# Fitting a minibinder to the acidic face of a DUF4240 protein

A surface crowded with carboxylates is an awkward thing to grip. Lysine and arginine offer complementary charge, but water competes for every polar group, and the site has only a few nonpolar side chains to pack against. That is the problem posed by this DUF4240 domain-containing protein from Polyangiaceae, whose sequence here may represent a single domain.

Target: MEDEQPFRPTDISEWFWTLIRKAGKNRETLRALLSTLSRDEIHRFHREFEDASVELQTDPFLQHIDEDESEDGVEDIANWVVSQGFEVYQDVWDHPSHIPPHVDVGNREDLYGIAGEVYAARFSQSIGEHEEEDDEENDDDDD

Starting binder, 65 residues: SKWREARRLKYTYKRLRRRYNERDFRELLRLIREARERYRNDPEAREYLDDLLREAEEFVRRANQ

The predicted pose of the binder on its target:
Amino acid sequence: MEDEQPFRPTDISEWFWTLIRKAGKNRETLRALLSTLSRDEIHRFHREFEDASVELQTDPFLQHIDEDESEDGVEDIANWVVSQGFEVYQDVWDHPSHIPPHVDVGNREDLYGIAGEVYAARFSQSIGEHEEEDDEENDDDDD
Amino acid sequence: SKWREARRLKYTYKRLRRRYNERDFRELLRLIREARERYRNDPEAREYLDDLLREAEEFVRRANQ
């Protein structure tokens, strides 16, 4: 059993970062991309987004965010960095002082939440209630 | 301020629950309990920390099953 493997930006999959790059900081482009994915893949994207985001919401990054930012504001800043793609994320990771101290509320480049919207629209269920389909179950596409 | 400390504990919880490490989580719980005692006479801070502690303890119970 390995002890305490620290997080690295490459722990977030290349698949995730490729989707972010293809979205081009455009919410509707991401929506279209995610709408072509399976239920499990949409959930995976959502989870990887959150995994990447929460790593920026503690020190050493938090100390560079304006102290008057609300909890939602701190999350918005982290989500914005994830939305900028791997290169920006890696730069902030290597140089914590590069994290923006503030972002505008309602920033159109923020890609967080789109997976939840697509998931709810397609499956009539909150993405937070996602249950992985059993690995033993082959989805029968037999027509 | 009290909110700075309490919020940092919540952010740490948010991170640790996604990449569970037993040692770090035990230290987190200890710090939350210390903060609860430090702010025992402040109803808002106490309630915030009580809620955080309850959620974190439930998470640990489930992680150890």

All structures here are computed, and every change in binding is a prediction model's estimate, not a measurement.

The binder starts with its first helix against the target, presenting R4, R7, R8, K10, Y11, K14, R15 and R18. Binder R19 in the following loop and Y48 on the third helix also make contact. Mutations always refer to the binder, and each candidate is built on the running best and compared with it.

## R15K

Binder R15, on the first helix, packs against target E55. Under R15K, predicted binding is better, and this candidate becomes the running best. The lysine keeps the E55 contact and also packs and hydrogen bonds with target T58. The charge is unchanged, so the gain probably comes from a shorter side chain placing its tip more suitably.

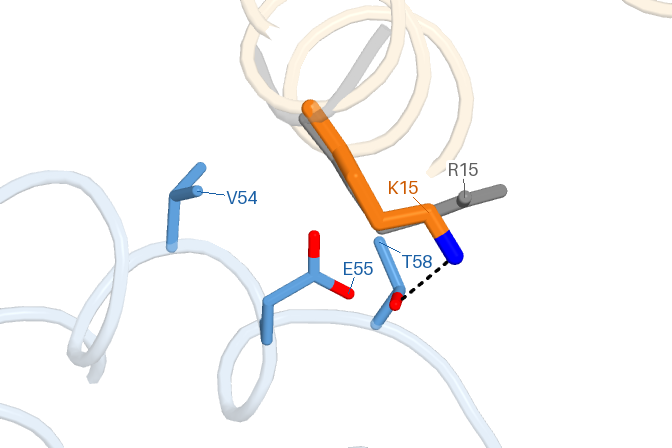
R15K beside target V54, E55 and T58, with the old side chain gray, the new one orange and target residues blue, as in all the close-ups. Here and below, any dashes link polar atoms that lie close in one sampled model; the text follows the consensus of the predictions, so the two can differ.

## N21D

Binder N21 sits in the loop after the first helix, with no consistent target contact. Here N21D keeps modelled binding about steady and is not carried forward. The aspartate finds no regular partner either, which may be why even an added negative charge goes unnoticed.

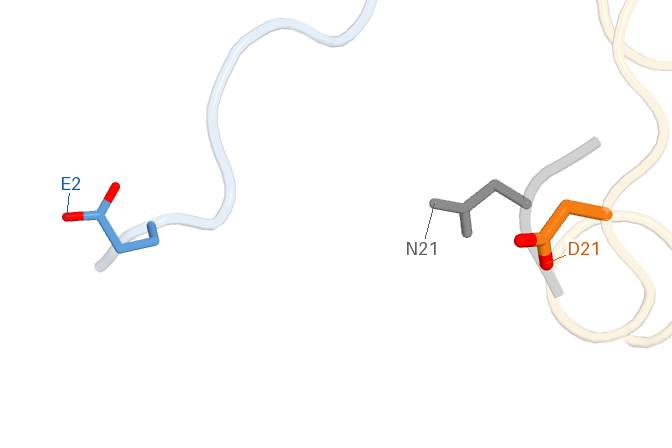
N21D with target E2.

## R8Y and K15R

On the first helix, R8 forms a salt bridge with target D59 and packs on L62, while K15 touches target E55 and T58. Should R8Y and K15R be adopted, the target is expected to be held far more weakly. No reliable pose emerges, and the pair is dropped. The starting design docked with arginine at 15, so suspicion falls on position 8, though this candidate cannot separate the two.

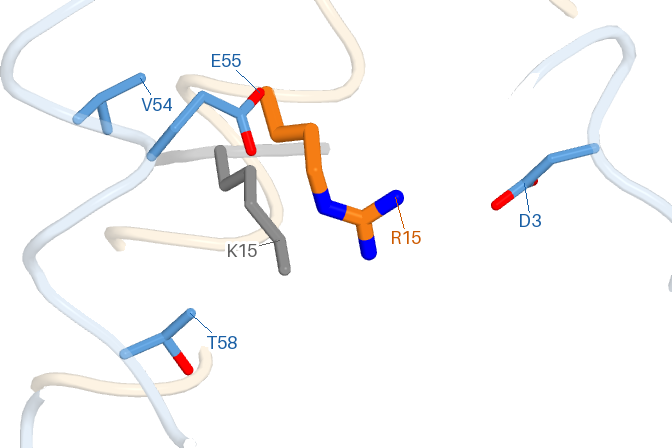
K15R with target D3, V54, E55 and T58.

## R8F

This mutation alone replaces the arginine that meets target D59 and L62. Under R8F, computed binding is far worse, and the model cannot place the binder with any certainty. R8 stays. Phenylalanine might suit a leucine neighbor, but it likely brings too much bulk and nothing polar to the adjacent aspartate.

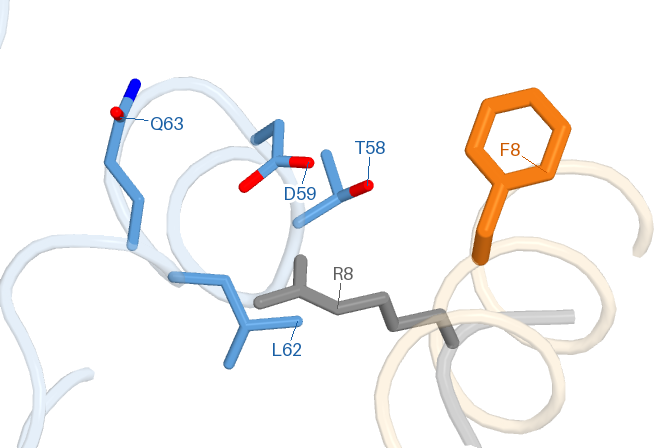
R8F with target T58, D59, L62 and Q63.

## K10F

Binder K10, also on the first helix, forms a salt bridge with target E71. Here K10F lowers predicted binding and is set aside. The ring packs on E71, and binder K14 gains a salt bridge to target E75, but these apparently do not repay the loss of lysine's charge pairing.

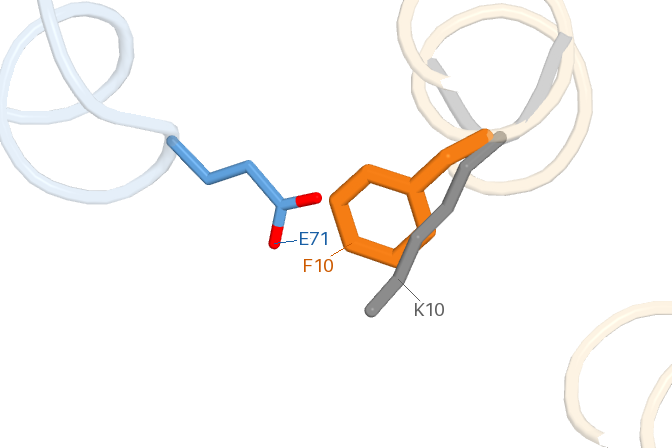
K10F with target E71.

## R8Y and Y20F

R8Y again replaces the partner of target D59 and L62, while Y20F alters a loop residue with no regular target contact. With both in place, the target is predicted to be held far more weakly, and neither is kept. No dependable pose is found. Every candidate with a six-membered ring at position 8 has now behaved this way, which suggests that tyrosine's hydroxyl is no remedy.

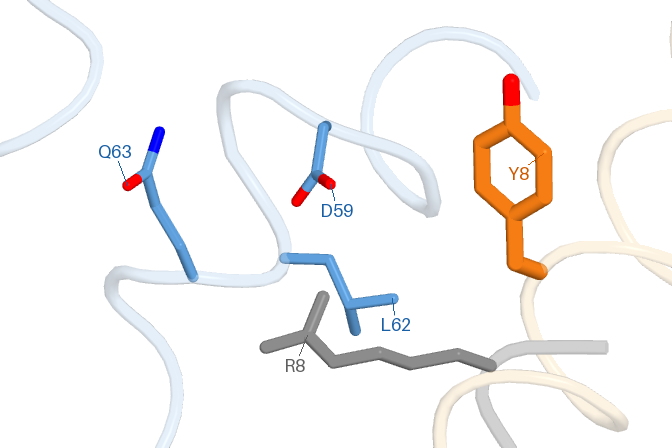
R8Y with target D59, L62 and Q63.

## R19A

From the binder's loop, R19 hydrogen bonds to the backbone of target Q5 and packs on target F7. Under R19A, modelled binding is far worse, with no trustworthy pose, so the arginine remains. A methyl group has neither its reach nor its hydrogen bond donors, and the binder probably loses an anchor on the target's N-terminal loop.

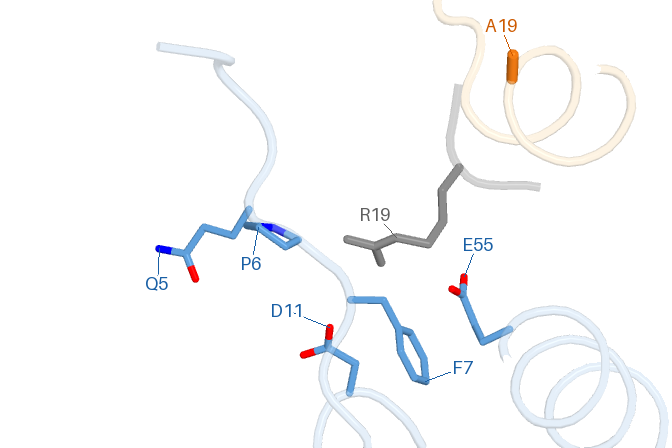
R19A overlaid on the earlier design's pose, with target Q5, P6, F7, D11 and E55.

## R7I and Y11F

These residues lie a turn apart on the first helix. R7 hydrogen bonds to the backbone of target E69 and S70 and packs on S70 and E71, while Y11 lies against target Q57, L62, E71 and V74. Here R7I and Y11F together raise predicted binding, and both enter the running best.

I7 touches only E71, and F11 packs on Q57, E71, V74 and E75. Binder S1 gains a backbone hydrogen bond to target E67, and binder R4 now reaches target L62 and the I65 backbone. Binder Y48 stops packing on E71. A less polar face may seat the helix better, but the credit cannot be divided from this candidate.

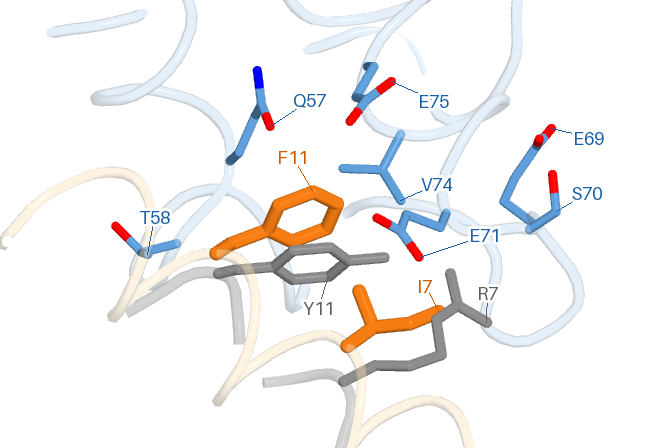
R7I and Y11F with target Q57, T58, E69, S70, E71, V74 and E75.

## K10R and R19Y

In the running best, K10 pairs with target E71 and R19 packs on target F7. Should K10R and R19Y be adopted, the modelled hold on the target weakens, so neither is retained. R10 packs on E71 without the salt bridge, and Y19 leaves F7 and only grazes target D51. Either loss could be responsible.

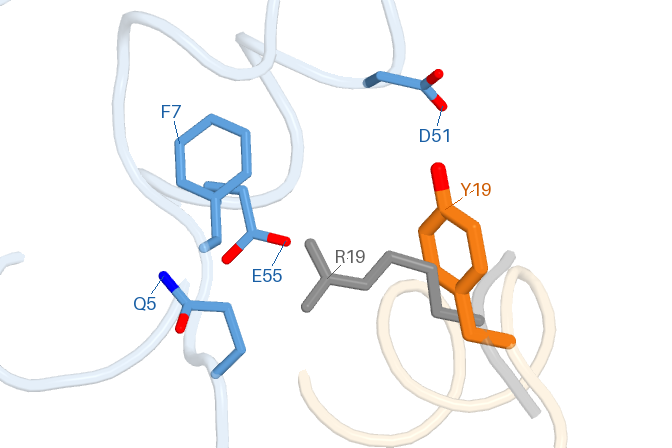
R19Y with target Q5, F7, D51 and E55.

## R18E

Near the end of the first helix, R18 forms salt bridges with target E50 and D51. It also hydrogen bonds to the backbone of target R47, close to that residue's positive charge. Under R18E, predicted binding is far worse and no convincing pose survives, so R18 is kept. Repulsion from E50 and D51 presumably outweighs any attraction to R47.

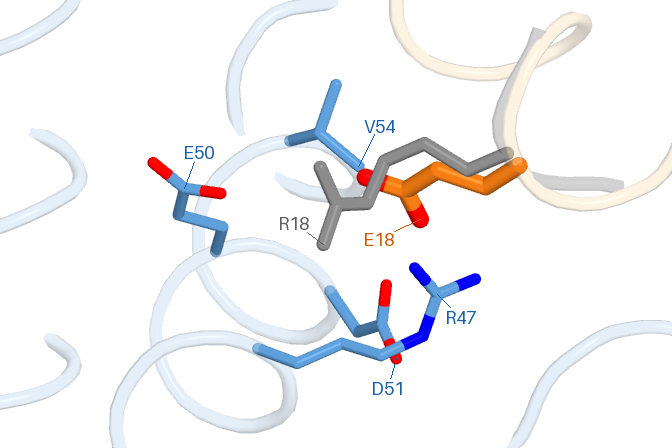
R18E overlaid on the earlier design's pose, with target R47, E50, D51 and V54.

## F11Y alongside I7

Binder F11 packs on target Q57, E71, V74 and E75, and this mutation restores its hydroxyl. Here F11Y lowers computed binding sharply and is discarded. The pose shifts, with the tyrosine moving to target V54, E55 and T58 and hydrogen bonding to E55. Binder K14 loses its bonds to target Q57 and E75, and S1 lets go of E67.

The hydroxyl seems to be poorly accommodated in the old seat. Tyrosine did sit there in the starting design, so its cost may depend on the neighbor at position 7.

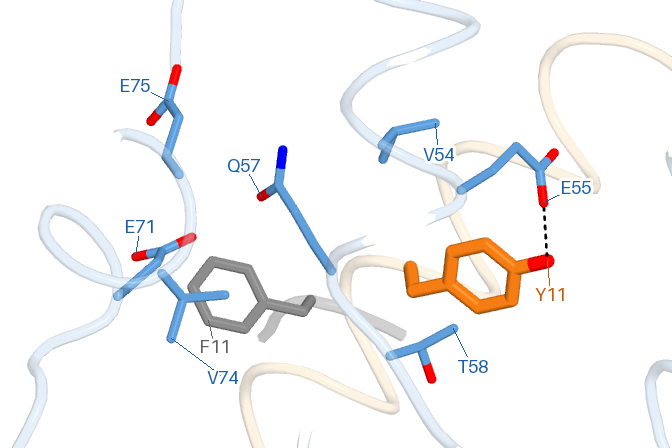
F11Y with target V54, E55, Q57, T58, E71, V74 and E75.

## Y48Q

Binder Y48 reaches from the third helix to hydrogen bond with target E71. With Y48Q, the target is expected to be held more weakly, and the tyrosine stays. Glutamine makes no lasting contact, plausibly because it is too short to span the gap. The S1 bond to target E67 and K14's packing on target V54 also disappear.

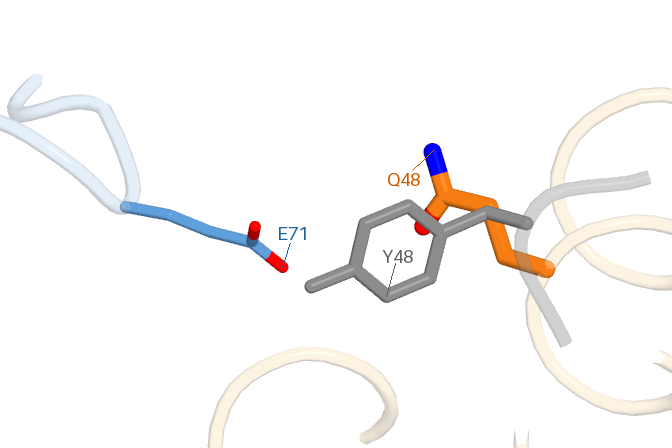
Y48Q with target E71.

## I7M

Binder I7 packs on target E71. Under I7M, predicted binding is better, making this the running best. Methionine touches the same residue and binder K10 now packs there too, while the contacts of S1 with target E67 and F11 with target E75 are lost. These changes do not clearly explain the gain, though an unbranched, flexible chain may fit more easily along the glutamate.

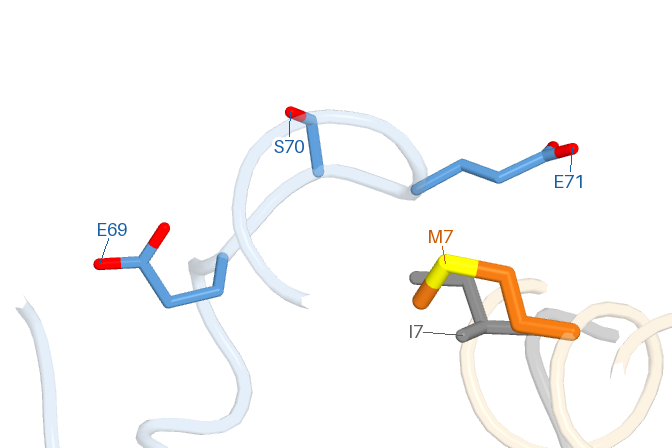
I7M with target E69, S70 and E71.

## F11Y alongside M7

With methionine at 7, binder F11 rests on target Q57, L62, E71 and V74. Here F11Y reduces modelled binding by a large margin, and phenylalanine is retained. The tyrosine packs on Q57, T58 and V74, giving up L62 and E71. Binder K14 again loses target Q57 and E75, and K15 trades its hydrogen bond with T58 for a salt bridge with E55. Beside either nonpolar residue at 7, the hydroxyl appears to unsettle the neighboring polar contacts.

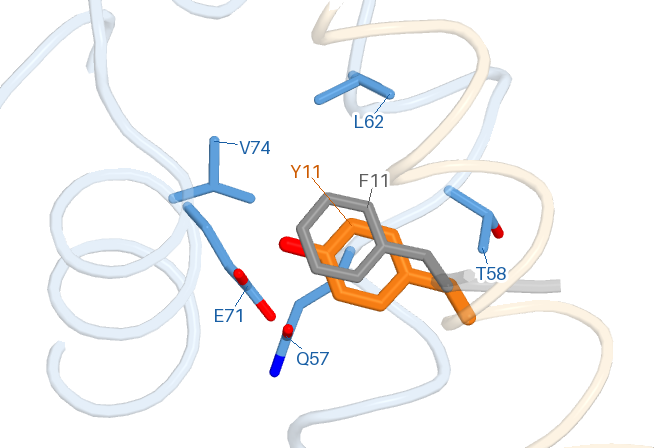
F11Y with target Q57, T58, L62, E71 and V74.

## K15Q

Binder K15 packs on target E55 and hydrogen bonds to T58. Should K15Q be adopted, the predicted grip on the target is looser, so lysine remains. Glutamine packs and hydrogen bonds with E55 but misses T58, and a new bond from binder R4 to the target E67 backbone does not compensate. Arginine missed T58 too, which suggests that this contact matters beyond charge alone.

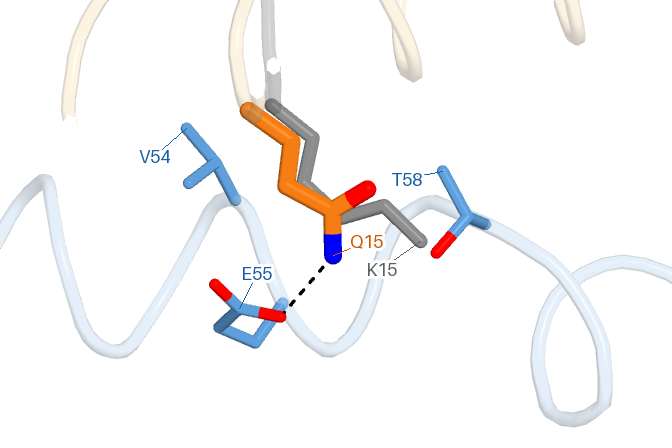
K15Q with target V54, E55 and T58.

## Y20F

Binder Y20, in the loop, only brushes target E4. Under Y20F, computed binding is essentially unaffected, and the running best stands. Phenylalanine makes the same glancing contact, so the hydroxyl seems dispensable. This also points to R8Y as the likely trouble in their earlier pairing.

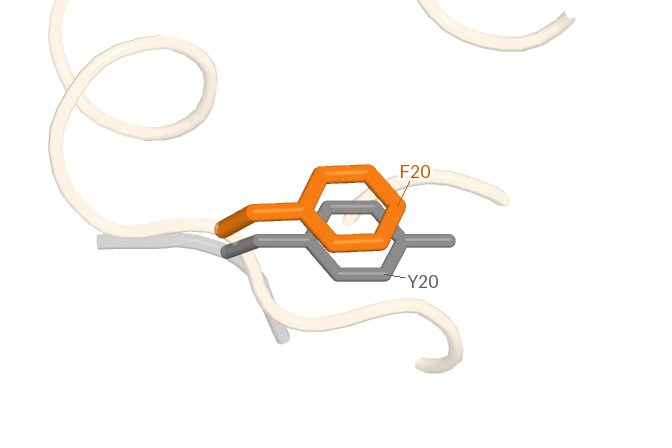
Y20F, with no target residue near enough to draw.

## R8H

Binder R8 still pairs with target D59 and packs on L62. Here R8H keeps predicted binding roughly level and is not carried forward. Histidine packs on target T58, D59 and L62 and hydrogen bonds to the D59 backbone. The salt bridge thus looks replaceable by a compact polar ring, although phenylalanine and tyrosine were tried on an earlier background.

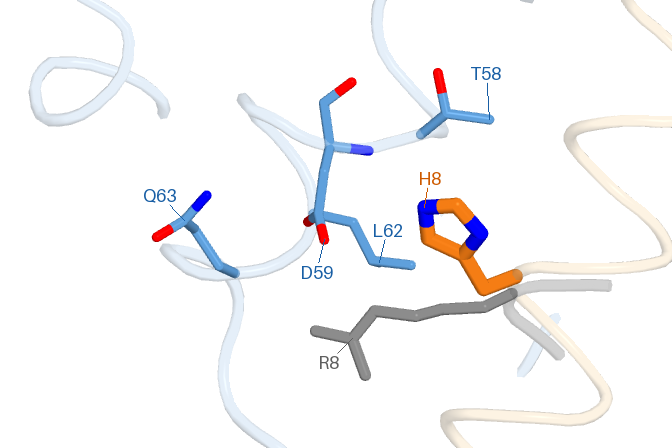
R8H with target T58, D59, L62 and Q63.

## What the target asks of a binder

The best design overall carries R7M, Y11F and R15K. Its predicted binding is far better than that of the starting design, and its interface is modelled with confidence.

Final binder: SKWREAMRLKFTYKKLRRRYNERDFRELLRLIREARERYRNDPEAREYLDDLLREAEEFVRRANQ

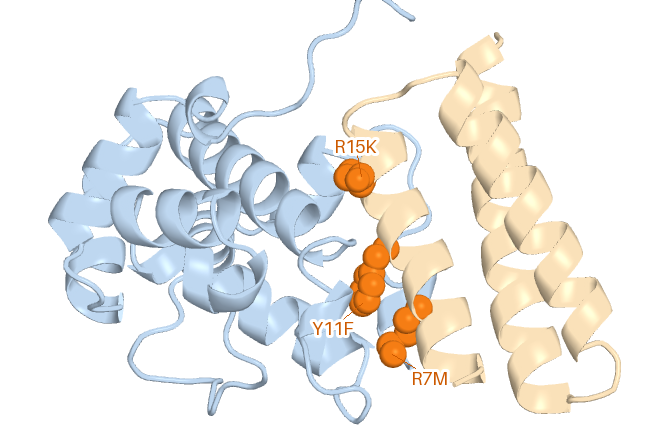
The final complex, with the target pale blue, the binder pale orange and side chains that differ from the start as orange spheres.

The predictions favor a helix with a small nonpolar patch surrounded by basic side chains. The patch is phenylalanine at 11, against target Q57, L62, E71 and V74, with methionine at 7 on E71. Around it, they favor lysine at 10 for target E71, lysine at 15 for E55 and T58, and arginine at 18 for E50 and D51. Position 8 takes arginine or histidine beside target D59.

Farther out, arginine at 19 holds target Q5 and F7, and tyrosine at 48 reaches E71. Binder R4 bonds to the backbone of target L62, I65 and D66, and K14 engages target Q57 and E75, but neither was varied. Loop positions 20 and 21 tolerate the modest changes tried.

The predictions argue against tyrosine at 11 beside a nonpolar residue at 7, phenylalanine or tyrosine at 8, phenylalanine at 10, glutamine at 15 or 48, an acid at 18, and cutting R19 back to alanine.